# Fitting a nanobody to ribosomal protein uL24

The surface this nanobody covers is a stretch of strand and its neighbouring loops, where charged side chains sit among small greasy ones. It belongs to the large ribosomal subunit protein uL24 from a Planctomycetota bacterium.

Target: MHIKNGDEVVVISGNHAGQRGKIVSILKNSDRVLVEGVNLRVKNLRKTQSNPQGGTVEREMPLHISNIALWSDKAGRGVRTRIERSDGKSTRIGIPCGTKFD

Starting nanobody: QVQLQESGGGLVQPGGSLRLSCAASGSDFIIKEQGWYRQTPGNQRELVATIDSSGKIEYADSLKGRFTISRENAENTVYLQMNSLKPEDTAIYYCKYKVEELYEPPGRYWGQGTQVTVSS

The two are predicted to dock like this:
Amino acid sequence: MHIKNGDEVVVISGNHAGQRGKIVSILKNSDRVLVEGVNLRVKNLRKTQSNPQGGTVEREMPLHISNIALWSDKAGRGVRTRIERSDGKSTRIGIPCGTKFD
Amino acid sequence: QVQLQESGGGLVQPGGSLRLSCAASGSDFIIKEQGWYRQTPGNQRELVATIDSSGKIEYADSLKGRFTISRENAENTVYLQMNSLKPEDTAIYYCKYKVEELYEPPGRYWGQGTQVTVSS
């Protein structure tokens, strides 16, 4: 699957199926991505004697790329893509909707 | 882990000034953005100001001219100077840091919140 930071994706399987968001980071070594607002973990920060206030932290946890698809507004769903090459440039084309993802 | 320490809030009369500060401590993190948000009961947190790692600043349109965000990079501290305070500015103010960390996915850290009350 050819994906980039900023791509709109939808989760197609697993506990977060149906959720959409933009790719924030791609973890190439593990075939995983971070998707904004998806698989969000929120944790309270430990209070210490030197900093008794605490606080919170929010993180998107990784999703495997097999569980996502590029979102096509034209199709109203996640789509598979093909690569179209022209004049030395590559463009991702949704199947069958024809949407260009670039 | 990153820890945030907020300070500088309190009670002030209309027309007064306050300076909020928020210092980040911890190991093995890189600051990507710092900001201030505020919240009144029953409402969502709203943007006050942000400053990113390149120094680009954004303010909520309604607050331009009265509030100034600044930072001290050597101390990992962000500031909000609030001038000409009005009763409408009464809220809980939160600092927010976006960071990259060595052993965790990137994190968005929120402080506990600092009450600012503008009342005669």

However plausible they look, all structures and binding effects here are computed, not measured. Residues are numbered sequentially along each chain, not by an antibody scheme.

The nanobody starts out gripping mainly through its CDR3 loop. Its R108 and framework W110 make backbone hydrogen bonds to target E58 and T56, while its E101 forms a salt bridge with target R59. Each mutant is built on the incumbent, the best design so far, and compared with it. All mutations are in the nanobody, in CDR3 unless noted.

## 1. E101D+E104K+Y109F

Problem: What do a shorter acid, a reversed charge and a missing hydroxyl do?

Solution: The mutant is predicted to bind far worse and finds no reliable pose. Previously, E101 paired with target R59, E104 with target R41, and Y109 hydrogen-bonded to R59. Disturbing these together plausibly spoils the fit to the arginines.

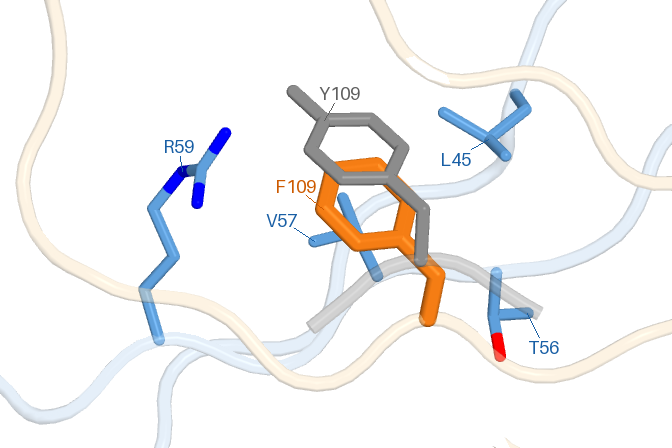
Y109F near target L45, V57 and R59, with the old side chain gray, the new one orange and target residues blue. Here and below, any dashes link polar atoms that lie close in one sampled model; only those that persist from model to model count as bonds in the text.

## 2. G107A+Y109H

Problem: How does an added methyl combine with a smaller ring?

Solution: Predicted affinity rises, making this the incumbent. A107 rests against target R59, which glycine only grazed. H109 keeps target V57 but gives up L45 and the hydrogen bond to R59, and E104 loses target R41. The new packing, including framework Q3 against target N51, may outweigh these losses.

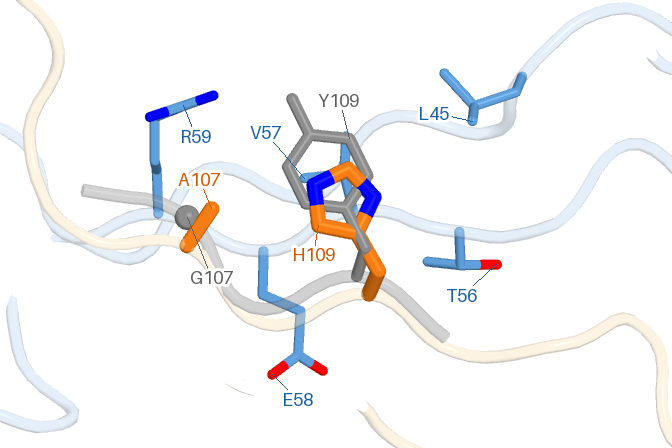
Y109H and G107A near target L45, V57 and R59.

## 3. E104D+P106L+R108K

Problem: What about two charge-preserving swaps and a leucine?

Solution: This one underperforms in silico. D104 gains a salt bridge to target R59, L106 reaches target V24, and K108 trades arginine's bridge to target E58 for one to E36. However, P105's backbone bond and A107's packing against R59 vanish, suggesting a costly loop shift.

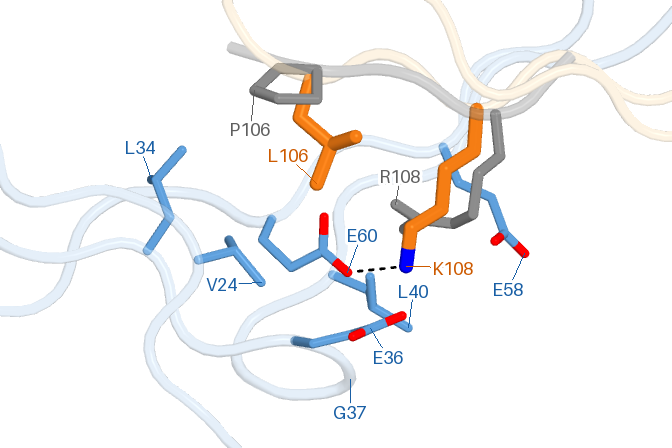
R108K and P106L near target V24, E36 and E60.

## 4. E101D+R108S

Problem: Can both of these charged positions take shorter side chains?

Solution: The mutant ranks far lower, with no dependable pose. Serine cannot reproduce R108's salt bridges to target E58 and E60, and aspartate may fall short of target R59.

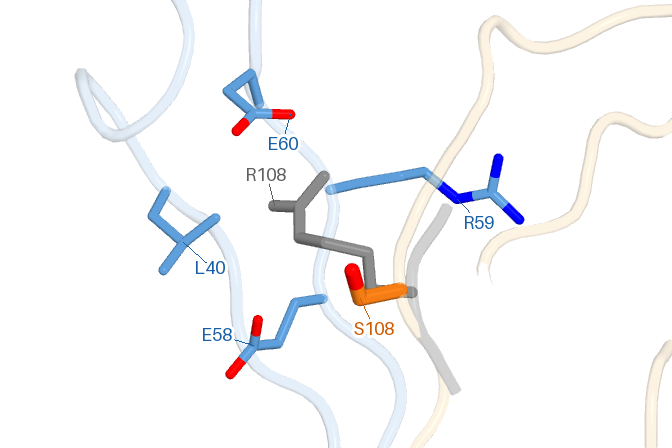
R108S, overlaid on the earlier pose, near target E58 and E60.

## 5. E104Q+P105A

Problem: Do the charge at 104 and the proline at 105 matter?

Solution: Predicted affinity holds about level. Q104 still lies against target R59 and adds a hydrogen bond. A105 loses proline's contact with target L34 but retains the backbone bond to R59. Neither original side chain seems essential.

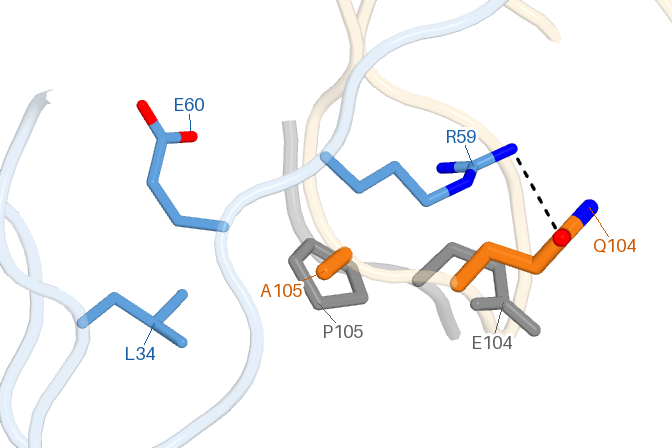
P105A and E104Q near target L34 and R59.

## 6. P105G+R108Y

Problem: What happens with a flexible glycine and a tyrosine in place of arginine?

Solution: The pair outperforms in silico and becomes the incumbent. Y108 surrenders arginine's salt bridges but lies across target L40, E58 and E60, hydrogen-bonds to E60 and keeps the backbone link to E58. Nanobody K98 gains a bridge to target E36. G105 loses proline's contacts, so broader packing at 108 is a plausible, though unisolated, cause.

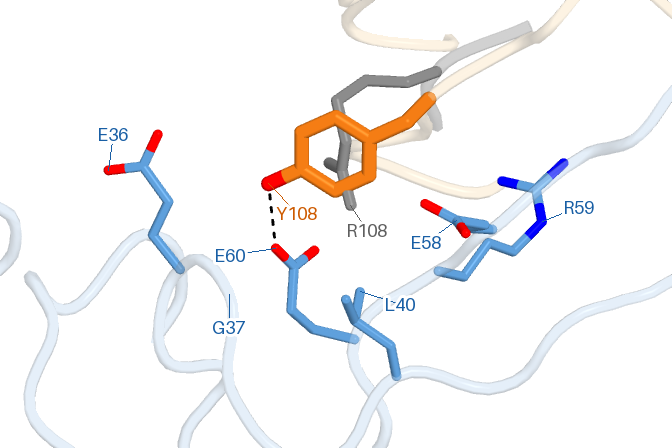
R108Y near target L40, E58 and E60.

## 7. E101M+P106L+Y108M

Problem: How do three greasy side chains fare?

Solution: Predicted affinity falls sharply, and the pose is unresolved. Methionines can supply neither E101's charge for target R59 nor Y108's hydroxyl for target E60, which may explain it.

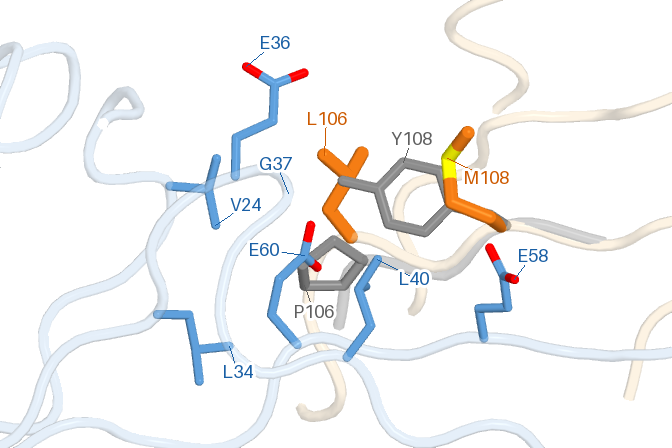
Y108M and P106L, overlaid on the earlier pose, near target V24, L40 and E60.

## 8. E104W+Y108I

Problem: What if 104 becomes aromatic and 108 aliphatic?

Solution: The result is a poorer predicted binder. W104 touches target R59 but lacks the salt bridge E104 makes in the incumbent. I108 keeps only the backbone bond to target E58, apparently too short to cover target L40 and E60.

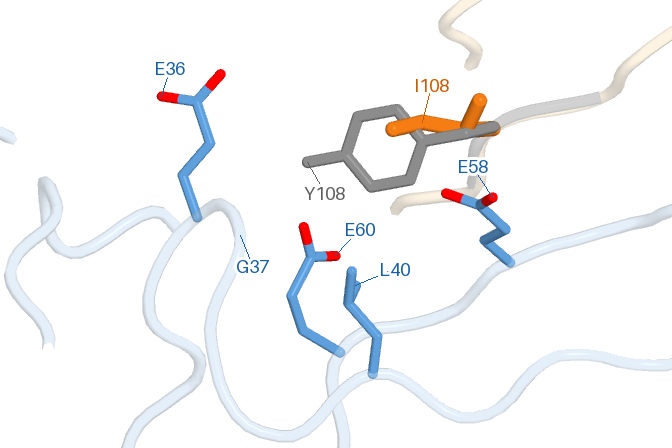
Y108I near target L40, E58 and E60.

## 9. E101D+P106R+Y108P

Problem: Can proline move from 106 to 108, alongside a shorter acid?

Solution: This mutant ranks much lower and has no trustworthy pose. Proline lacks a backbone NH, which could disrupt pairing with target E58, while D101 may weaken the bridge to target R59.

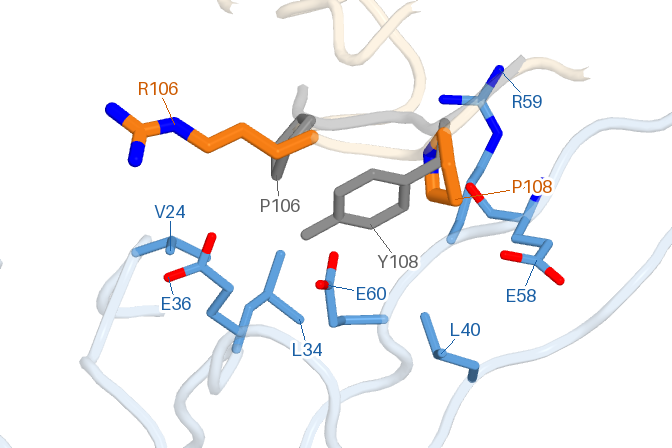
Y108P and P106R, overlaid on the earlier pose, near target E36, E58 and E60.

## 10. E104Q+Y108K

Problem: How does a more positive loop compare?

Solution: The ranking hardly moves. Q104 stays against target R59 without the salt bridge. K108 exchanges tyrosine's packing for bridges to target E36 and E60, so charge seems able to compensate on this acidic patch.

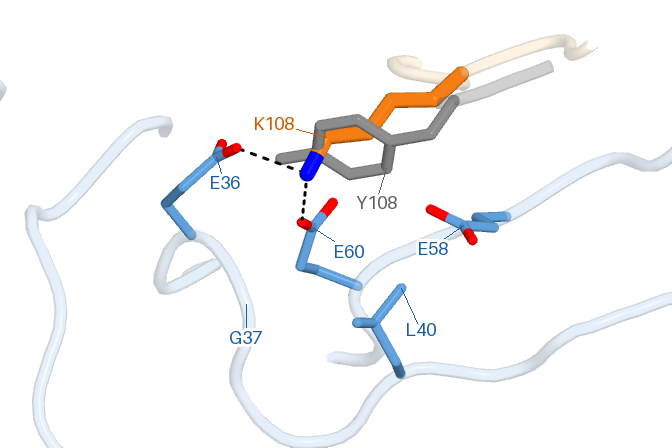
Y108K near target E36 and E60.

## 11. E101G+P106R+Y108W

Problem: What follows from stripping 101 while enlarging 106 and 108?

Solution: The design is predicted to bind much worse, with its placement uncertain. Glycine removes the acid facing target R59, and tryptophan may fit tyrosine's site poorly. Their effects cannot be separated from that of R106.

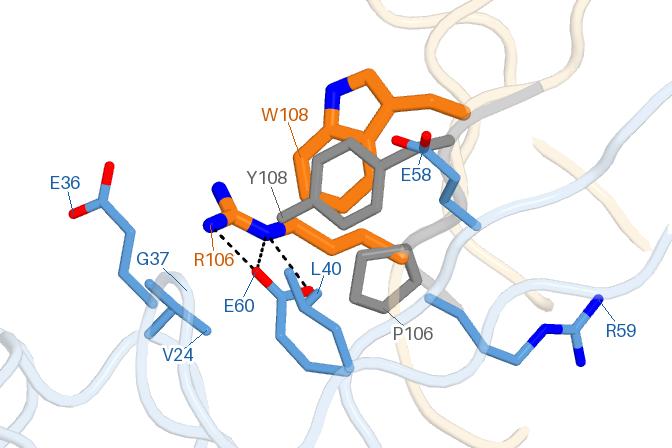
Y108W and P106R near target E36, L40 and E60.

## 12. K98S+P106I+Y108H

Problem: What changes with serine, isoleucine and a smaller ring?

Solution: Predicted affinity is roughly unchanged. S98 drops the bridge to target E36, and I106, like proline, only skims the surface. H108 loses target L40 but preserves packing on E58 and E60 and the hydrogen bonds, which seems sufficient.

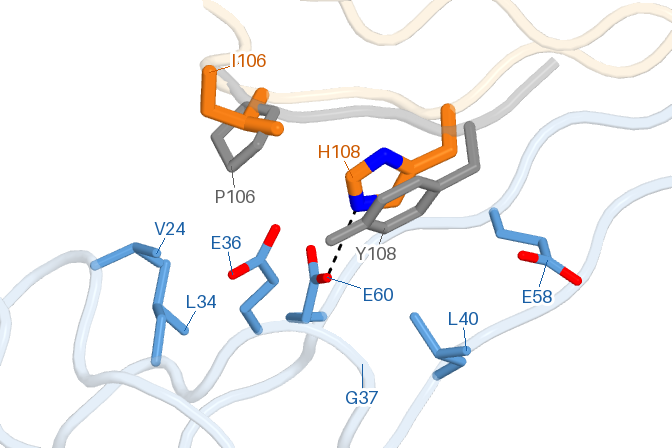
Y108H and P106I near target L40, E58 and E60.

## 13. E101W+G105S+H109N

Problem: Can a bulky ring and two small polar residues fit?

Solution: The mutant underperforms badly in silico, without a settled pose. W101 cannot form the salt bridge to target R59, and N109 offers less surface than histidine to target V57. Either could contribute.

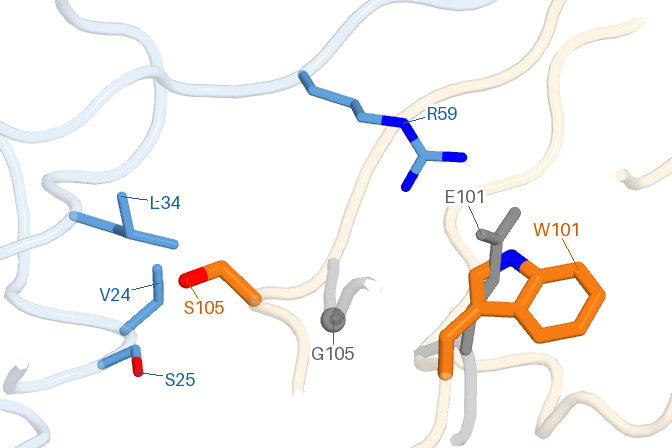
G105S and E101W, overlaid on the earlier pose, near target L34 and R59.

## 14. P106V+A107T+Y108F

Problem: How do two branched residues and a phenylalanine behave?

Solution: Predicted affinity drops steeply, and no convincing pose emerges. F108 lacks the hydroxyl that bonded to target E60. Branching next to the backbone at 106 and 107 might also strain the loop, but the contacts leave the cause open.

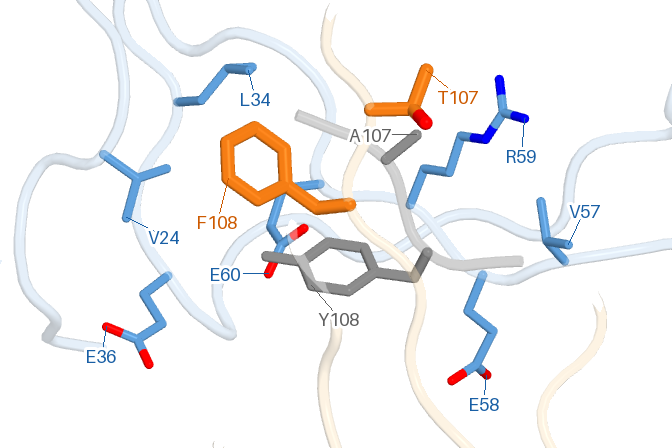
Y108F and A107T near target V57, R59 and E60.

## 15. E101T+A107V

Problem: What if both neighbours of target R59 become branched?

Solution: This is a far poorer predicted binder, with no clear pose. T101 removes the charge facing target R59, and V107 may sit awkwardly where alanine nestled against it.

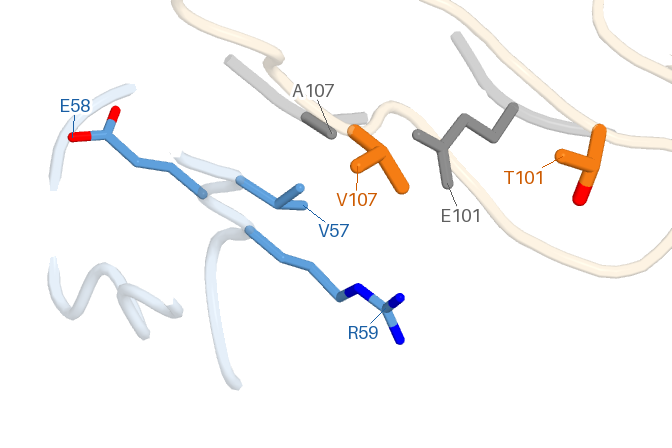
A107V and E101T near target V57 and R59.

## 16. P106M+A107L+Y108H

Problem: Is there room for longer side chains at 106 and 107?

Solution: The mutant ranks about even. L107 spans target V57 and R59, M106 makes little contact, and H108 again holds target E58 and E60. E101's bridge to R59 disappears as E104 gains a backbone bond there, so that bridge may be replaceable.

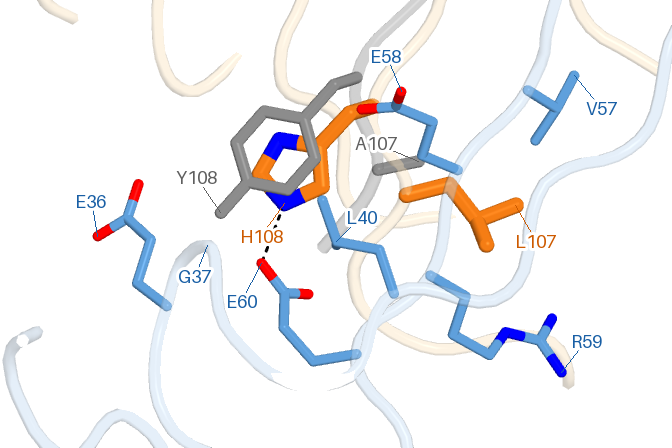
Y108H and A107L near target V57, R59 and E60.

## 17. Y108K+H109T

Problem: Can the loop do without both neighbouring rings?

Solution: It is predicted to bind far worse, and the pose is lost. Since K108 was tolerated in mutant 10, suspicion falls on T109, which may cover target V57 less well than histidine.

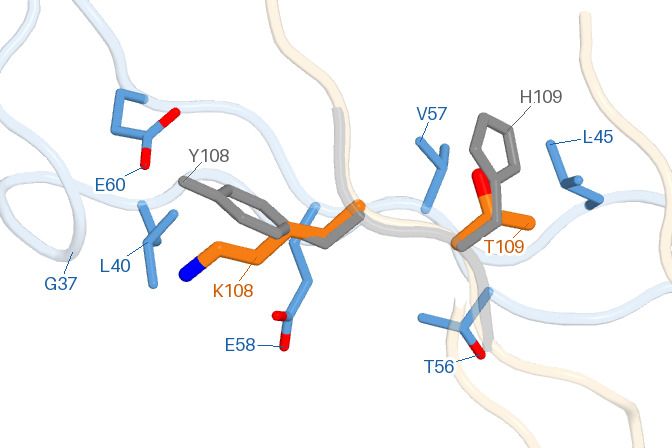
Y108K and H109T, overlaid on the earlier pose, near target L45, V57 and E60.

## 18. D28I+Q34R+Y108R

Problem: What do two CDR1 mutations and a restored arginine do?

Solution: The design performs comparably in silico. Neither CDR1 position contacts the target steadily, before or after. R108 regains its bridges to target E58 and E60, apparently offsetting the lost tyrosine packing.

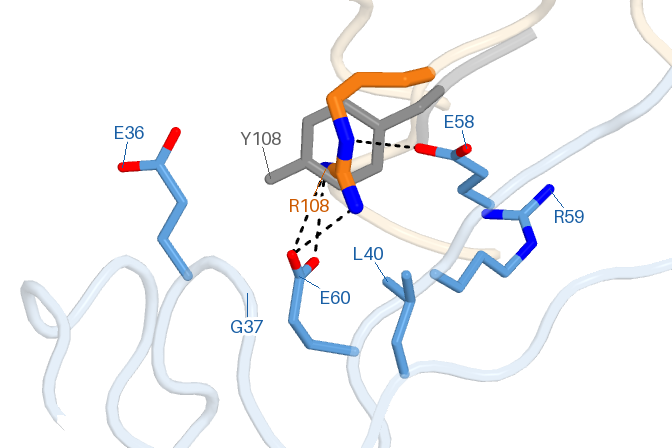
Y108R near target E58 and E60.

## 19. E104A+P106R+H109Y

Problem: How does trimming 104 combine with arginine at 106 and tyrosine at 109?

Solution: The mutant is predicted to bind better and becomes the incumbent. Where proline hardly touched, R106 lies against target V24 and E60 and forms salt bridges with E36 and E60. Y109 recovers target L45 alongside V57. These gains seem to outweigh A104's lost bridge to target R59. R106's earlier poor showings came with mutations at both 101 and 108.

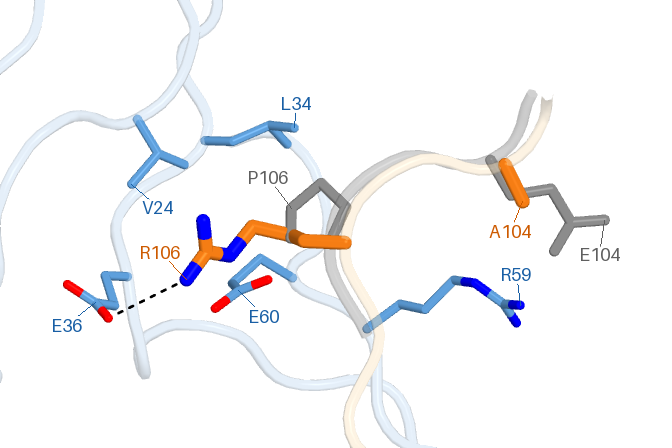
P106R and E104A near target V24, E36 and E60.

## What this target wants

Mutant 19 is the overall best, ranking far above the start with a moderately confident predicted interface. It carries E104A+P105G+P106R+G107A+R108Y, with the original tyrosine back at 109.

Final nanobody: QVQLQESGGGLVQPGGSLRLSCAASGSDFIIKEQGWYRQTPGNQRELVATIDSSGKIEYADSLKGRFTISRENAENTVYLQMNSLKPEDTAIYYCKYKVEELYAGRAYYWGQGTQVTVSS

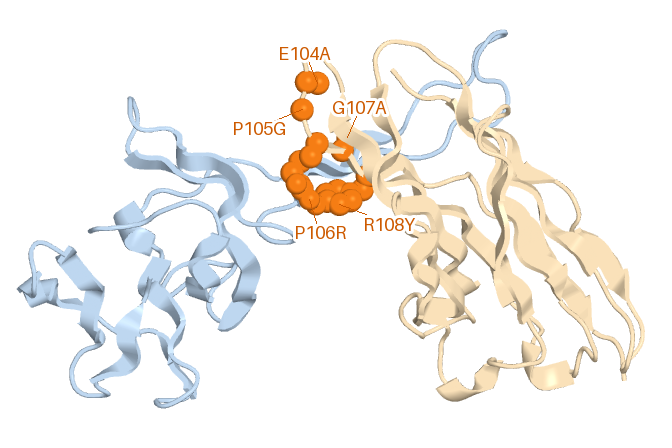
The final complex, with the target pale blue, the nanobody pale orange and side chains that differ from the start as orange spheres.

The predictions favor a nanobody that pairs its backbone with target E58 and T56 through position 108 and W110. They also favor keeping E101 opposite target R59: every mutant replacing it ranks far lower, though none changes it alone.

Around the target's acidic E36, E58 and E60, they favor arginine at 106 and a side chain at 108 that can hydrogen-bond or pair charges, whether tyrosine, histidine, lysine or arginine. Alanine or leucine suits 107, and tyrosine or histidine at 109 covers target V57. Positions 104 and 105 can be small.

The predictions argue against proline, serine or purely greasy residues at 108, threonine or valine at 107, and small polar residues at 109, although each was tried only alongside other mutations.